# Designing a minibinder against a PHR domain-containing protein

The target was a PHR domain-containing protein from Pristionchus entomophagus.

Target sequence: MSELNTTFTNTLPENCSVVGRFKKSFDNMWDYFGNVEAIQFKASSDIRLFGIGLYGDGGQFKANLKLFHLRNGDDQLRKVVASMDNLSYEARPPAVVAPICFSEPILIQANIWHTISAHITKPGTKTRYRKGDFGYGNINTDGVMFTFRDSLAIADNGSSVAQGQIPQLYFQVAKESLCAE

Starting binder sequence: MELELDIDIDPGDDEEYLLEFKRFVRDLVDKYDRKFRELAEKYGLKEPPQMRYEFDPEDKRIRLIIKAKIEDNPEAISEIEELFEEIAELIRRR

Here is the predicted structure of the unmutated complex.
């Protein structure tokens, strides 16, 4: 494995909180053709976002991830604040979700909309995937209210609040300090 | 058994209407996902039929895919097939 893979390890922080978007998921119910998944979110408190979970129980996957800050909550006024390209991942059985962690946690300011997108490319020979369903529009996790919203301008595979391929966000509440002593 | 509807849609080259067409397809999916969930409850299915769309930005084509795993329920199969035909007709009208 290259040194870049060490930098992009999928290990969850020991004390992170996990937002679970989907009440259920359904095995082998979805063909994936390399289109972009996306969902908008905001959190009621400042958080450090460590990464996201992607379904990965159907073999080996590759993805390009982007995190966008949205001015005025508008996907068309987006700016990239984190990007991870050409990641390889697979969920380790019996897990169905593979955690994907950014190289550094990203500060997400309270009540500021962001979009996370995943462009999953060159899947293995199996085209059927797990799909999350019965998604929540609002979720309180560890005292933080997350709100989710469709990203119609960025998503191009029908992912939405209700369904998709991004089941989890990994975070901690950010302490209000400017770590620059 | 597995039922599938797989429709490949050309919304045309008009960029002005592309976002509206994506909105139409998203609204269609939302409507029929609710109907499929109701159907799954009605017949006690393990999973409701699953519906998604994909937009190919390079070719500007939309693909709508619906899949259902149905093990032993001919009445549910018949009702799902009726919904599949209804969806296909709505898309052809566009």
């Amino acid at each position: 494995m290259s040194e870049l893979n060490t930098t992009f390890t999928n290990t969850l922080p020991e004390n992170c909180s996990v937002v679970g978007r989907f009440k259920k998921s359904f095995d082998n119910m979805w063909d994936y053709f390399g289109n972009v998944e996306a969902i908008q979110f905001k959190a009621s408190s400042d958080i450090r976002l460590f990464g996201i979970g992607l379904y990965g129980d159907g073999g080996q996957f590759k993805a390009n991830l982007k995190l966008f800050h949205l001015r005025n909550g508008d996907d068309q006024l987006r700016k990239v604040v984190a990007s991870m390209d050409n990641l390889s991942y697979e969920a380790r059985p019996p897990a169905v979700v593979a955690p994907i962690c950014f190289s550094e946690p990203i500060l997400i300011q309270a009540n500021i909309w962001h979009t996370i997108s995943a462009h999953i490319t060159k899947p293995g020979t199996k085209t059927r995937y797990r799909k999350g369903d019965f998604g929540y529009g609002n979720i309180n996790t560890d005292g933080v209210m997350f709100t989710f919203r469709d990203s119609l301008a960025i998503a191009d595979n029908g992912s939405s609040v209700a369904q998709g391929q991004i089941p989890q966000l990994y975070f901690q509440v950010a302490k209000e300090s400017l770590c620059a002593e | 058994m597995e039922l599938e509807l797989d429709i490949d849609i050309d919304p045309g080259d008009d960029e002005e209407y592309l976002l509206e067409f994506k909105r139409f397809v998203r609204d269609l999916v939302d409507k029929y996902d609710r109907k499929f969930r109701e159907l799954a409850e009605k017949y006690g299915l393990k999973e409701p039929p699953q519906m998604r769309y994909e937009f190919d930005p390079e070719d500007k084509r939309i693909r709508l895919i619906i899949k259902a795993k149905i093990e032993d329920n001919p009445e549910a199969i018949s009702e799902i097939e009726e919904l599949f035909e209804e969806i296909a007709e709505l898309i052809r009208r566009r």

All structures and binding effects here were predicted rather than measured, and could be mistaken.

## The binder's second strand and neighbouring loops

The first variant put lysine in place of Glu4, isoleucine in place of Glu47 and lysine in place of Arg52. Its predicted interface was far better than the starting design's, and all three were kept. On the second strand, Lys52 still lay against target Trp30 but traded arginine's contacts with Asp31 for a hydrogen bond to Asn157. Loop residue Ile47 lost contact with target Met29 but stayed on Phe26, a plausible partner for a nonpolar side chain. Lys4 made no steady contact, and no single substitution could be credited.

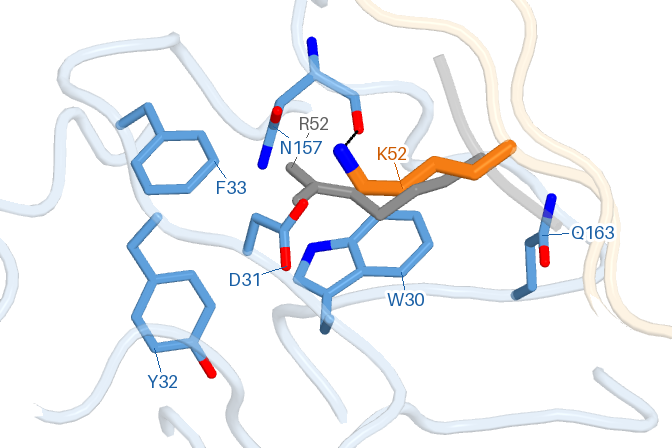
Lysine in place of Arg52 near target Trp30, Asp31 and Asn157, with the old side chain gray, the new one orange and target residues blue. Here and below, any dashes link polar atoms that lie close in one sampled model; a bond that most other predictions lack is treated as absent in the text.

Next came glutamate in place of Tyr53, isoleucine in place of Glu54 and lysine in place of Pro57. Predicted affinity went up, making this the best design so far. Ile54 settled on target Phe33, which glutamate had only grazed, and Lys57, in the following loop, formed a salt bridge with target Asp156. Both pairings made chemical sense, though neither was tested alone. Glu53 lost tyrosine's packing on target Gly158 but preserved the backbone hydrogen bond.

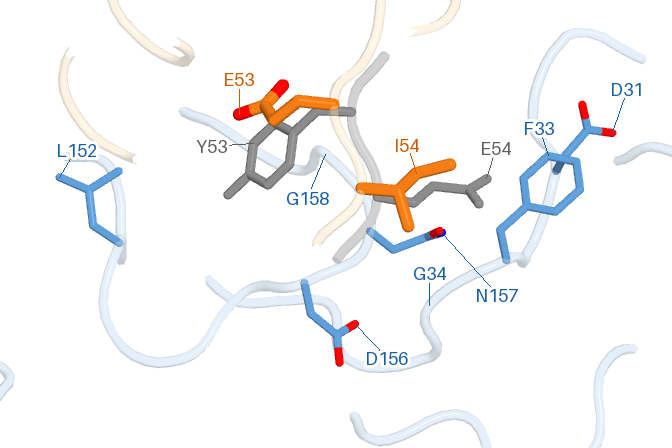
Isoleucine in place of Glu54 and glutamate in place of Tyr53, with target Phe33, Asn157 and Gly158.

## The first helix and the strands

Methionine in place of Glu2, tyrosine in place of Arg23 and leucine in place of Pro48 gave what was likely a far poorer binder than the best design so far. No reliable complex emerged. Helix residue Arg23 had rested on target Leu152 and loop residue Pro48 on Phe134, while Glu2 had hardly reached the target. An ill-fitting tyrosine or a loop loosened by losing proline could have been responsible.

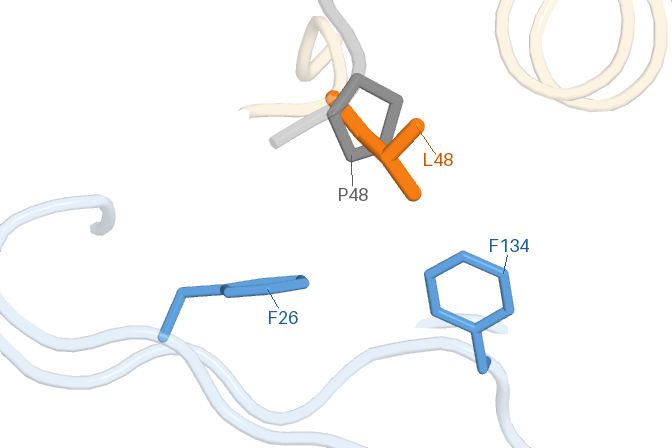
Leucine in place of Pro48, overlaid on the earlier pose beside target Phe26 and Phe134.

With leucine in place of Arg26, phenylalanine in place of Met51 and tryptophan in place of Phe55, binding was predicted to weaken sharply. The model could not place this variant with confidence. Arg26, on the helix, had lain against target Asp150 and Leu152, a mixed surface suited to a long chain with a charged tip. Met51 and Phe55 had made backbone hydrogen bonds to target Gln163 and Asp156, which larger side chains might have disturbed.

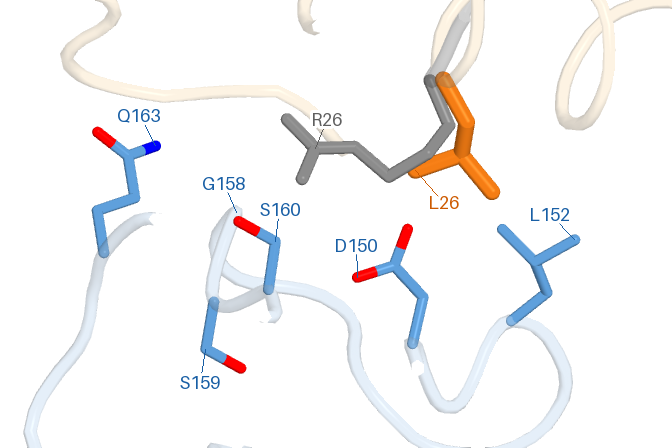
Leucine in place of Arg26, overlaid on the earlier pose near target Asp150, Leu152 and Ser160.

Another variant had proline in place of Lys52, methionine in place of Phe55 and aspartate in place of Lys67. Its modelled grip was far looser than that of the best design so far. Its position on the target was uncertain. Proline lacks a backbone NH and fits strands poorly, and it could not reproduce the side-chain bond from Lys52 to target Asn157. On the third strand, Asp67 put a negative charge where lysine had paired with target Asp31.

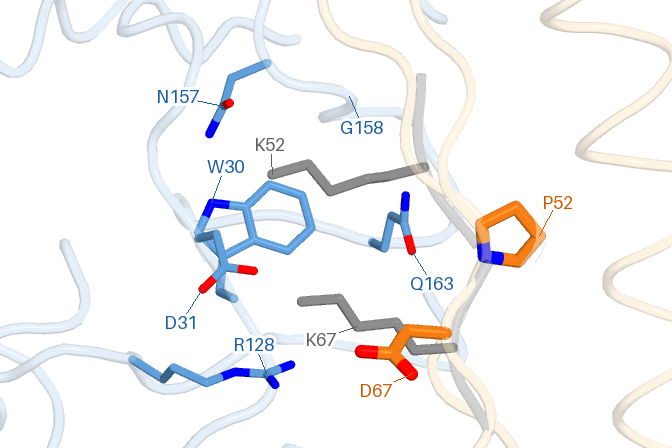
Proline in place of Lys52 and aspartate in place of Lys67, overlaid on the earlier pose with target Trp30, Asp31 and Asn157.

Serine in place of Asp6, on its own, improved the predicted interface and was carried forward. Neither residue at this first-strand position touched the target steadily. Elsewhere, binder Lys4 gained a salt bridge with target Asp31, Leu19 reached target Ala153, and Gln50 reached target Phe26. Removing a negative charge near Lys4 may have freed it to pair with the target, but any such effect was indirect.

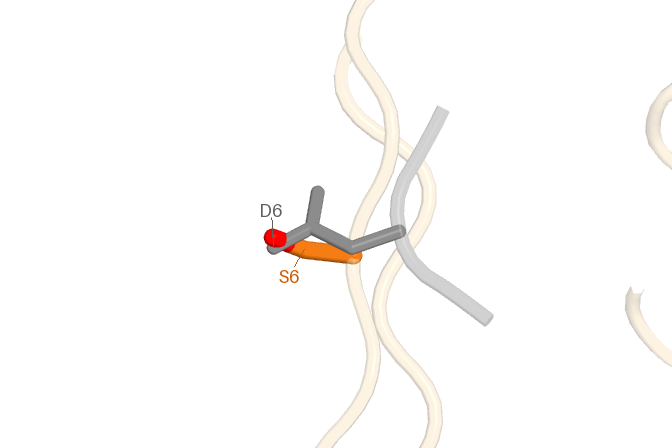
Serine in place of Asp6, with no target residue close enough to be drawn.

## The helix against target Leu152 and Asp133

Three helix substitutions followed: lysine in place of Arg26, asparagine in place of Asp27 and tryptophan in place of the binder's Asp33. Predicted affinity fell below that of the best design so far. Lys26 still touched target Leu152, but exchanged arginine's hydrogen bond to Ser160 for one to the Ser159 backbone. Asn27 had no steady partner. Trp33 added packing on target Phe134 and Ala162 and a hydrogen bond to Asp133, yet these did not rescue a variant that also lost the bridge from Lys4 to target Asp31.

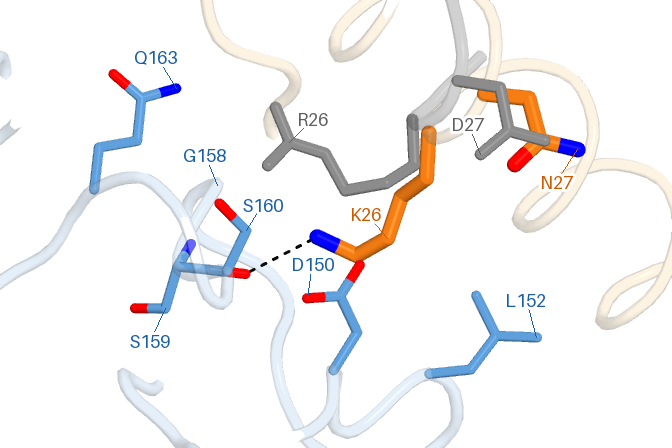
Lysine in place of Arg26 and asparagine in place of Asp27, near target Asp150, Leu152, Ser159 and Ser160.

Serine in place of Lys22, lysine in place of Arg37 and valine in place of Lys69 likely made a much poorer binder. No dependable pose was found. Lys22 had packed on target Leu152 and bonded to its backbone, probably beyond serine's reach. Arg37 had paired with target Asp133 while lying on Phe134, and lysine kept the charge without the flat guanidinium group. Lys69, on the third strand, had been peripheral.

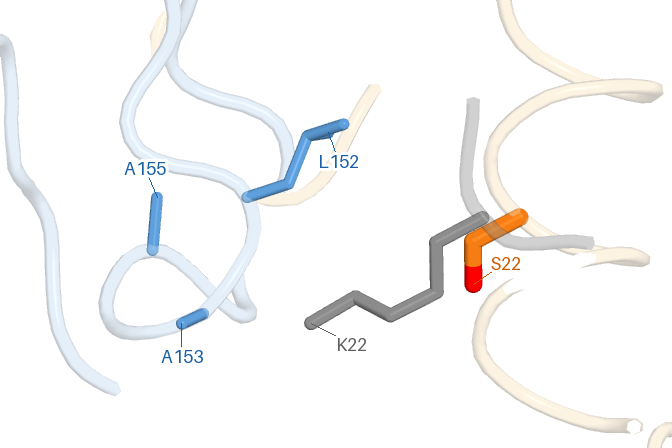
Serine in place of Lys22, overlaid on the earlier pose beside target Leu152, Ala153 and Ala155.

## The strands across target Phe26 to Phe33

For arginine in place of Lys4, threonine in place of Glu53 and tryptophan in place of Ile65, the prediction was greatly weakened binding. Arg4 kept the bridge to target Asp31 but also sat near the like-charged Arg128. Thr53 retained the backbone bond to target Gly158. On the third strand, Trp65 only brushed target Phe33, where isoleucine had packed, suggesting that the large ring fitted poorly.

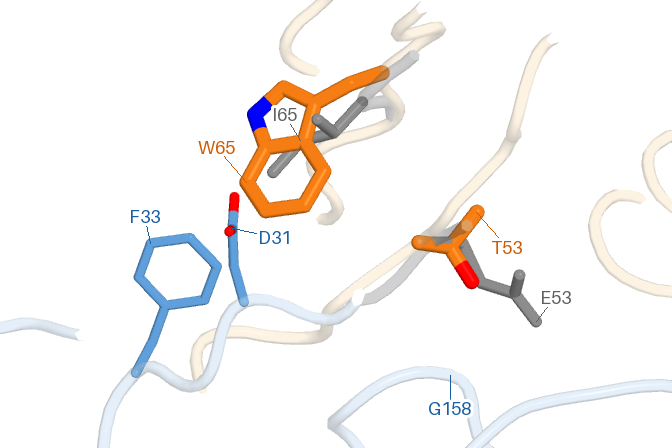
Threonine in place of Glu53 and tryptophan in place of Ile65, with target Asp31, Phe33 and Gly158.

The variant with lysine in place of Arg37, aspartate in place of Gln50 and serine in place of Phe55 was expected to hold the target far more loosely. It yielded no trustworthy complex. Gln50, on the second strand, had packed on target Phe26, Met29 and Lys131 and hydrogen-bonded to Lys131 and Asp133, a lot for a shorter acid to replace. Ser55 removed the ring that had lain on target Asp156, and the Arg37 contacts were again at risk.

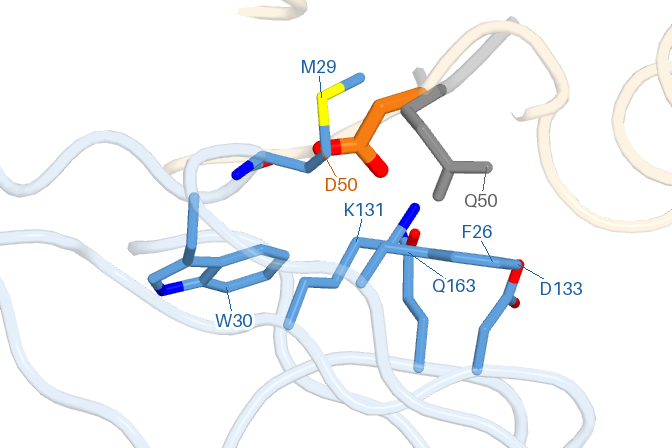
Aspartate in place of Gln50, overlaid on the earlier pose among target Phe26, Met29, Lys131 and Asp133.

Valine in place of Gln50, tryptophan in place of Lys57 and methionine in place of Ile65 produced a far worse predicted interface. The binding pose was unresolved. Valine could not supply glutamine's side-chain hydrogen bonds, tryptophan could not form a salt bridge with target Asp156, and methionine changed the shape presented to target Phe33. Any of these might have contributed.

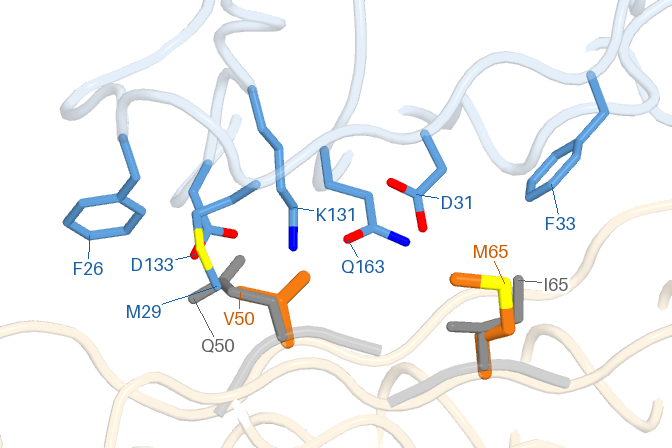
Valine in place of Gln50 and methionine in place of Ile65, overlaid on the earlier pose with target Phe33, Lys131 and Asp133.

Aspartate in place of Gln50 was then tried alone, and predicted affinity went down relative to the best design so far. Asp50 formed a salt bridge with target Lys131 and stayed on Met29, but lost Phe26 and the hydrogen bond to Asp133. A neutral amide can bond to both a base and an acid, which probably suited this spot better. The drop was smaller than in the earlier triple containing Asp50, implicating Lys37, Ser55 or both there.

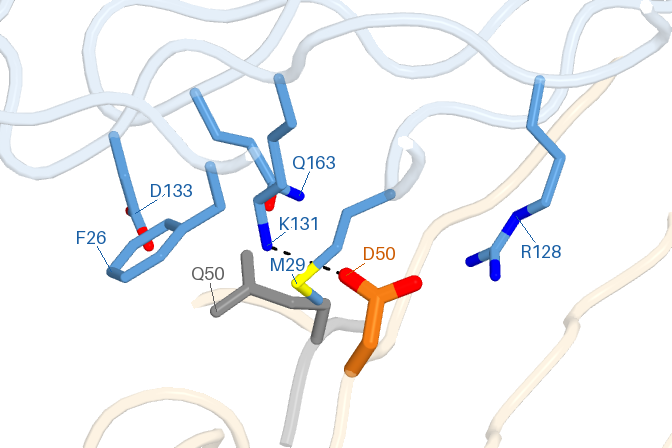
Aspartate in place of Gln50, with target Phe26, Met29, Lys131 and Asp133.

With alanine in place of Lys52, aspartate in place of Glu53 and asparagine in place of Lys67, the design was likely a far weaker binder. It could not be confidently positioned. Alanine lacked the length that had let Lys52 span target Trp30, Asp31 and Asn157. Lys67 had touched target Met29, bonded to the Asn28 backbone and paired with Asp31, and a short neutral residue was unlikely to do all three.

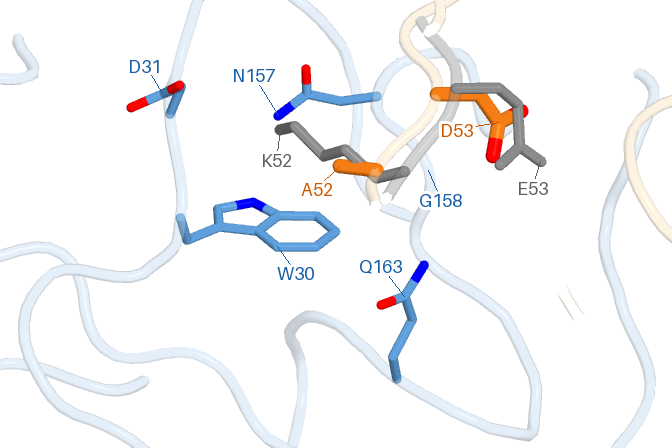
Aspartate in place of Glu53 and alanine in place of Lys52, overlaid on the earlier pose near target Trp30, Asp31, Asn157 and Gly158.

Asparagine in place of Lys52, leucine in place of Glu53 and valine in place of Ile54 weakened predicted binding severely. Asn52 still reached target Trp30 and the Asp31 backbone, Val54 still touched Phe33, and Leu53 kept the backbone bond to Gly158. However, both shortened side chains lost target Asn157, suggesting that reach across both target loops mattered.

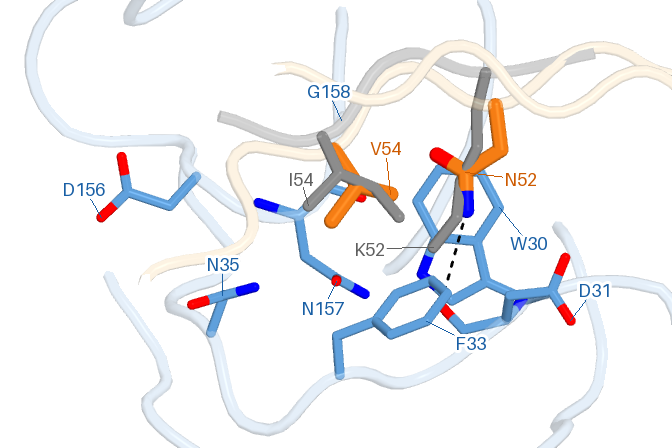
Asparagine in place of Lys52 and valine in place of Ile54, with target Trp30, Asp31, Phe33 and Asn157.

## The target's Asp150 to Gln163 loop and the surface beside it

Threonine in place of Arg26, with nothing else changed, left the modelled grip far looser than that of the best design so far. No convincing pose remained. Arginine had packed on target Leu152 and Ser160 and hydrogen-bonded to the serine. Threonine is much shorter, uncharged and less comfortable in a helix. Together with the leucine and lysine variants, this suggested a need for arginine's reach and hydrogen-bonding tip.

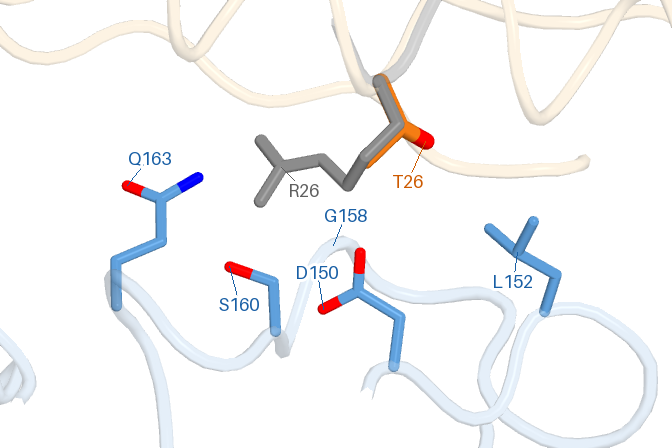
Threonine in place of Arg26, overlaid on the earlier pose near target Asp150, Leu152 and Ser160.

Glutamine in place of Glu2, serine in place of Arg37 and arginine in place of Met51 gave a much poorer computed interface. Ser37 lost the salt bridge to target Asp133 and scarcely touched Phe134, which seemed the likeliest cost. Arg51 kept the backbone bond to target Gln163 and added packing there, while Gln2 made no steady contact.

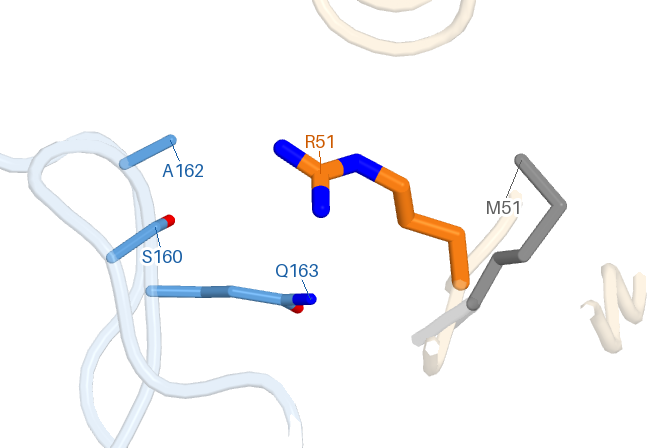
Arginine in place of Met51, beside target Ser160, Ala162 and Gln163.

With leucine in place of Lys22, valine in place of Glu53 and glutamate in place of Lys67, predicted affinity dropped steeply. The model settled on no reliable arrangement. Leucine's side chain could not donate a hydrogen bond to the target's Leu152 backbone. Glu67, like the earlier aspartate, would probably have repelled target Asp31.

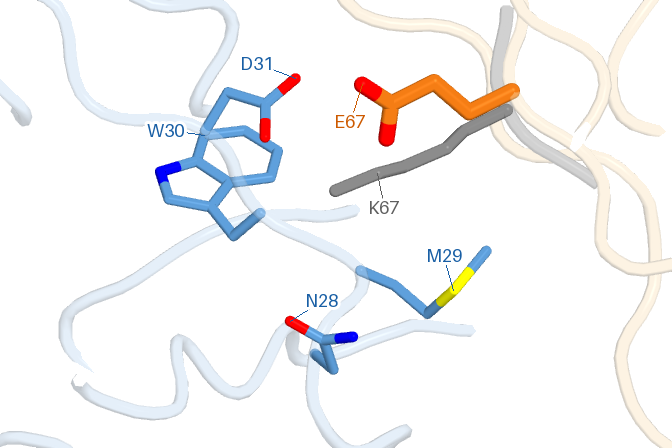
Glutamate in place of Lys67, overlaid on the earlier pose with target Asn28, Met29 and Asp31.

Asparagine in place of Glu53, lysine in place of Ile54 and phenylalanine in place of Ala68 likely made a far poorer binder than the best design so far. Lys54 touched target Asn157 but left Phe33, consistent with that ring preferring a nonpolar partner. Asn53 preserved the backbone bond to target Gly158, and Phe68, on the third strand, made no steady contact. Binder Arg26 also shifted from target Ser160 to a salt bridge with Asp150, a rearrangement that the substituted residues' contacts did not explain.

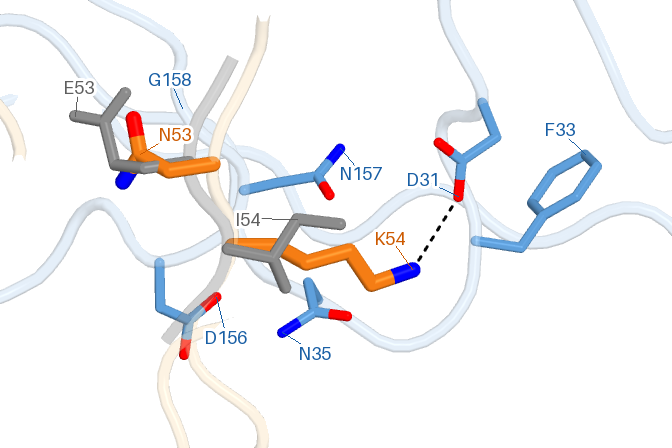
Lysine in place of Ile54 and asparagine in place of Glu53, with target Phe33, Asn157 and Gly158.

## What the target wants from a binder

The best design overall was the Ser6 variant, which also carried Lys4, Ile47, Lys52, Glu53, Ile54 and Lys57. It was predicted to bind far better than the start, with a confidently modelled interface.

Final binder sequence: MELKLSIDIDPGDDEEYLLEFKRFVRDLVDKYDRKFRELAEKYGLKIPPQMKEIFDKEDKRIRLIIKAKIEDNPEAISEIEELFEEIAELIRRR

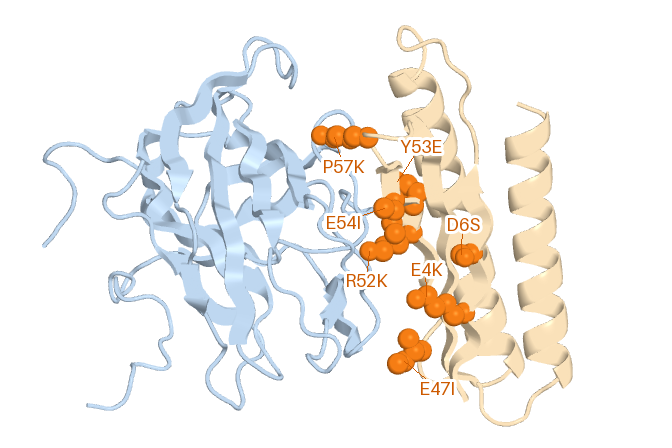
The whole final complex, with the target pale blue, the binder pale orange and side chains that differ from the start as orange spheres.

The predictions favored a strand whose backbone, at binder positions 51, 53 and 55, hydrogen-bonded to target Gln163, Gly158, Asp156 and Asn35. Along it, they favored neutral Gln50 between target Lys131 and Asp133, and long Lys52 spanning Trp30 and Asn157. Medium-sized nonpolar residues suited the target's rings, with Ile54 and Ile65 on Phe33 and Ile47 on Phe26.

Long, basic side chains supplied much of the rest: Arg26 at target Leu152 and Ser160, Lys22 at Leu152, Arg23 at Asp150, Arg37 at Asp133 and Phe134, Lys57 at Asp156, and Lys4 and Lys67 at Asp31. Only the preferences for Arg26, Gln50 and Ser6 were backed by single substitutions, and the others were inferred from combinations.

The predictions argued against shortening those long side chains, placing acids at binder positions 6, 50 or 67, putting proline in the second strand, and using tryptophan or lysine against target Phe33. A new salt bridge or aromatic contact did not generally make up for losing a residue that engaged several target neighbours at once.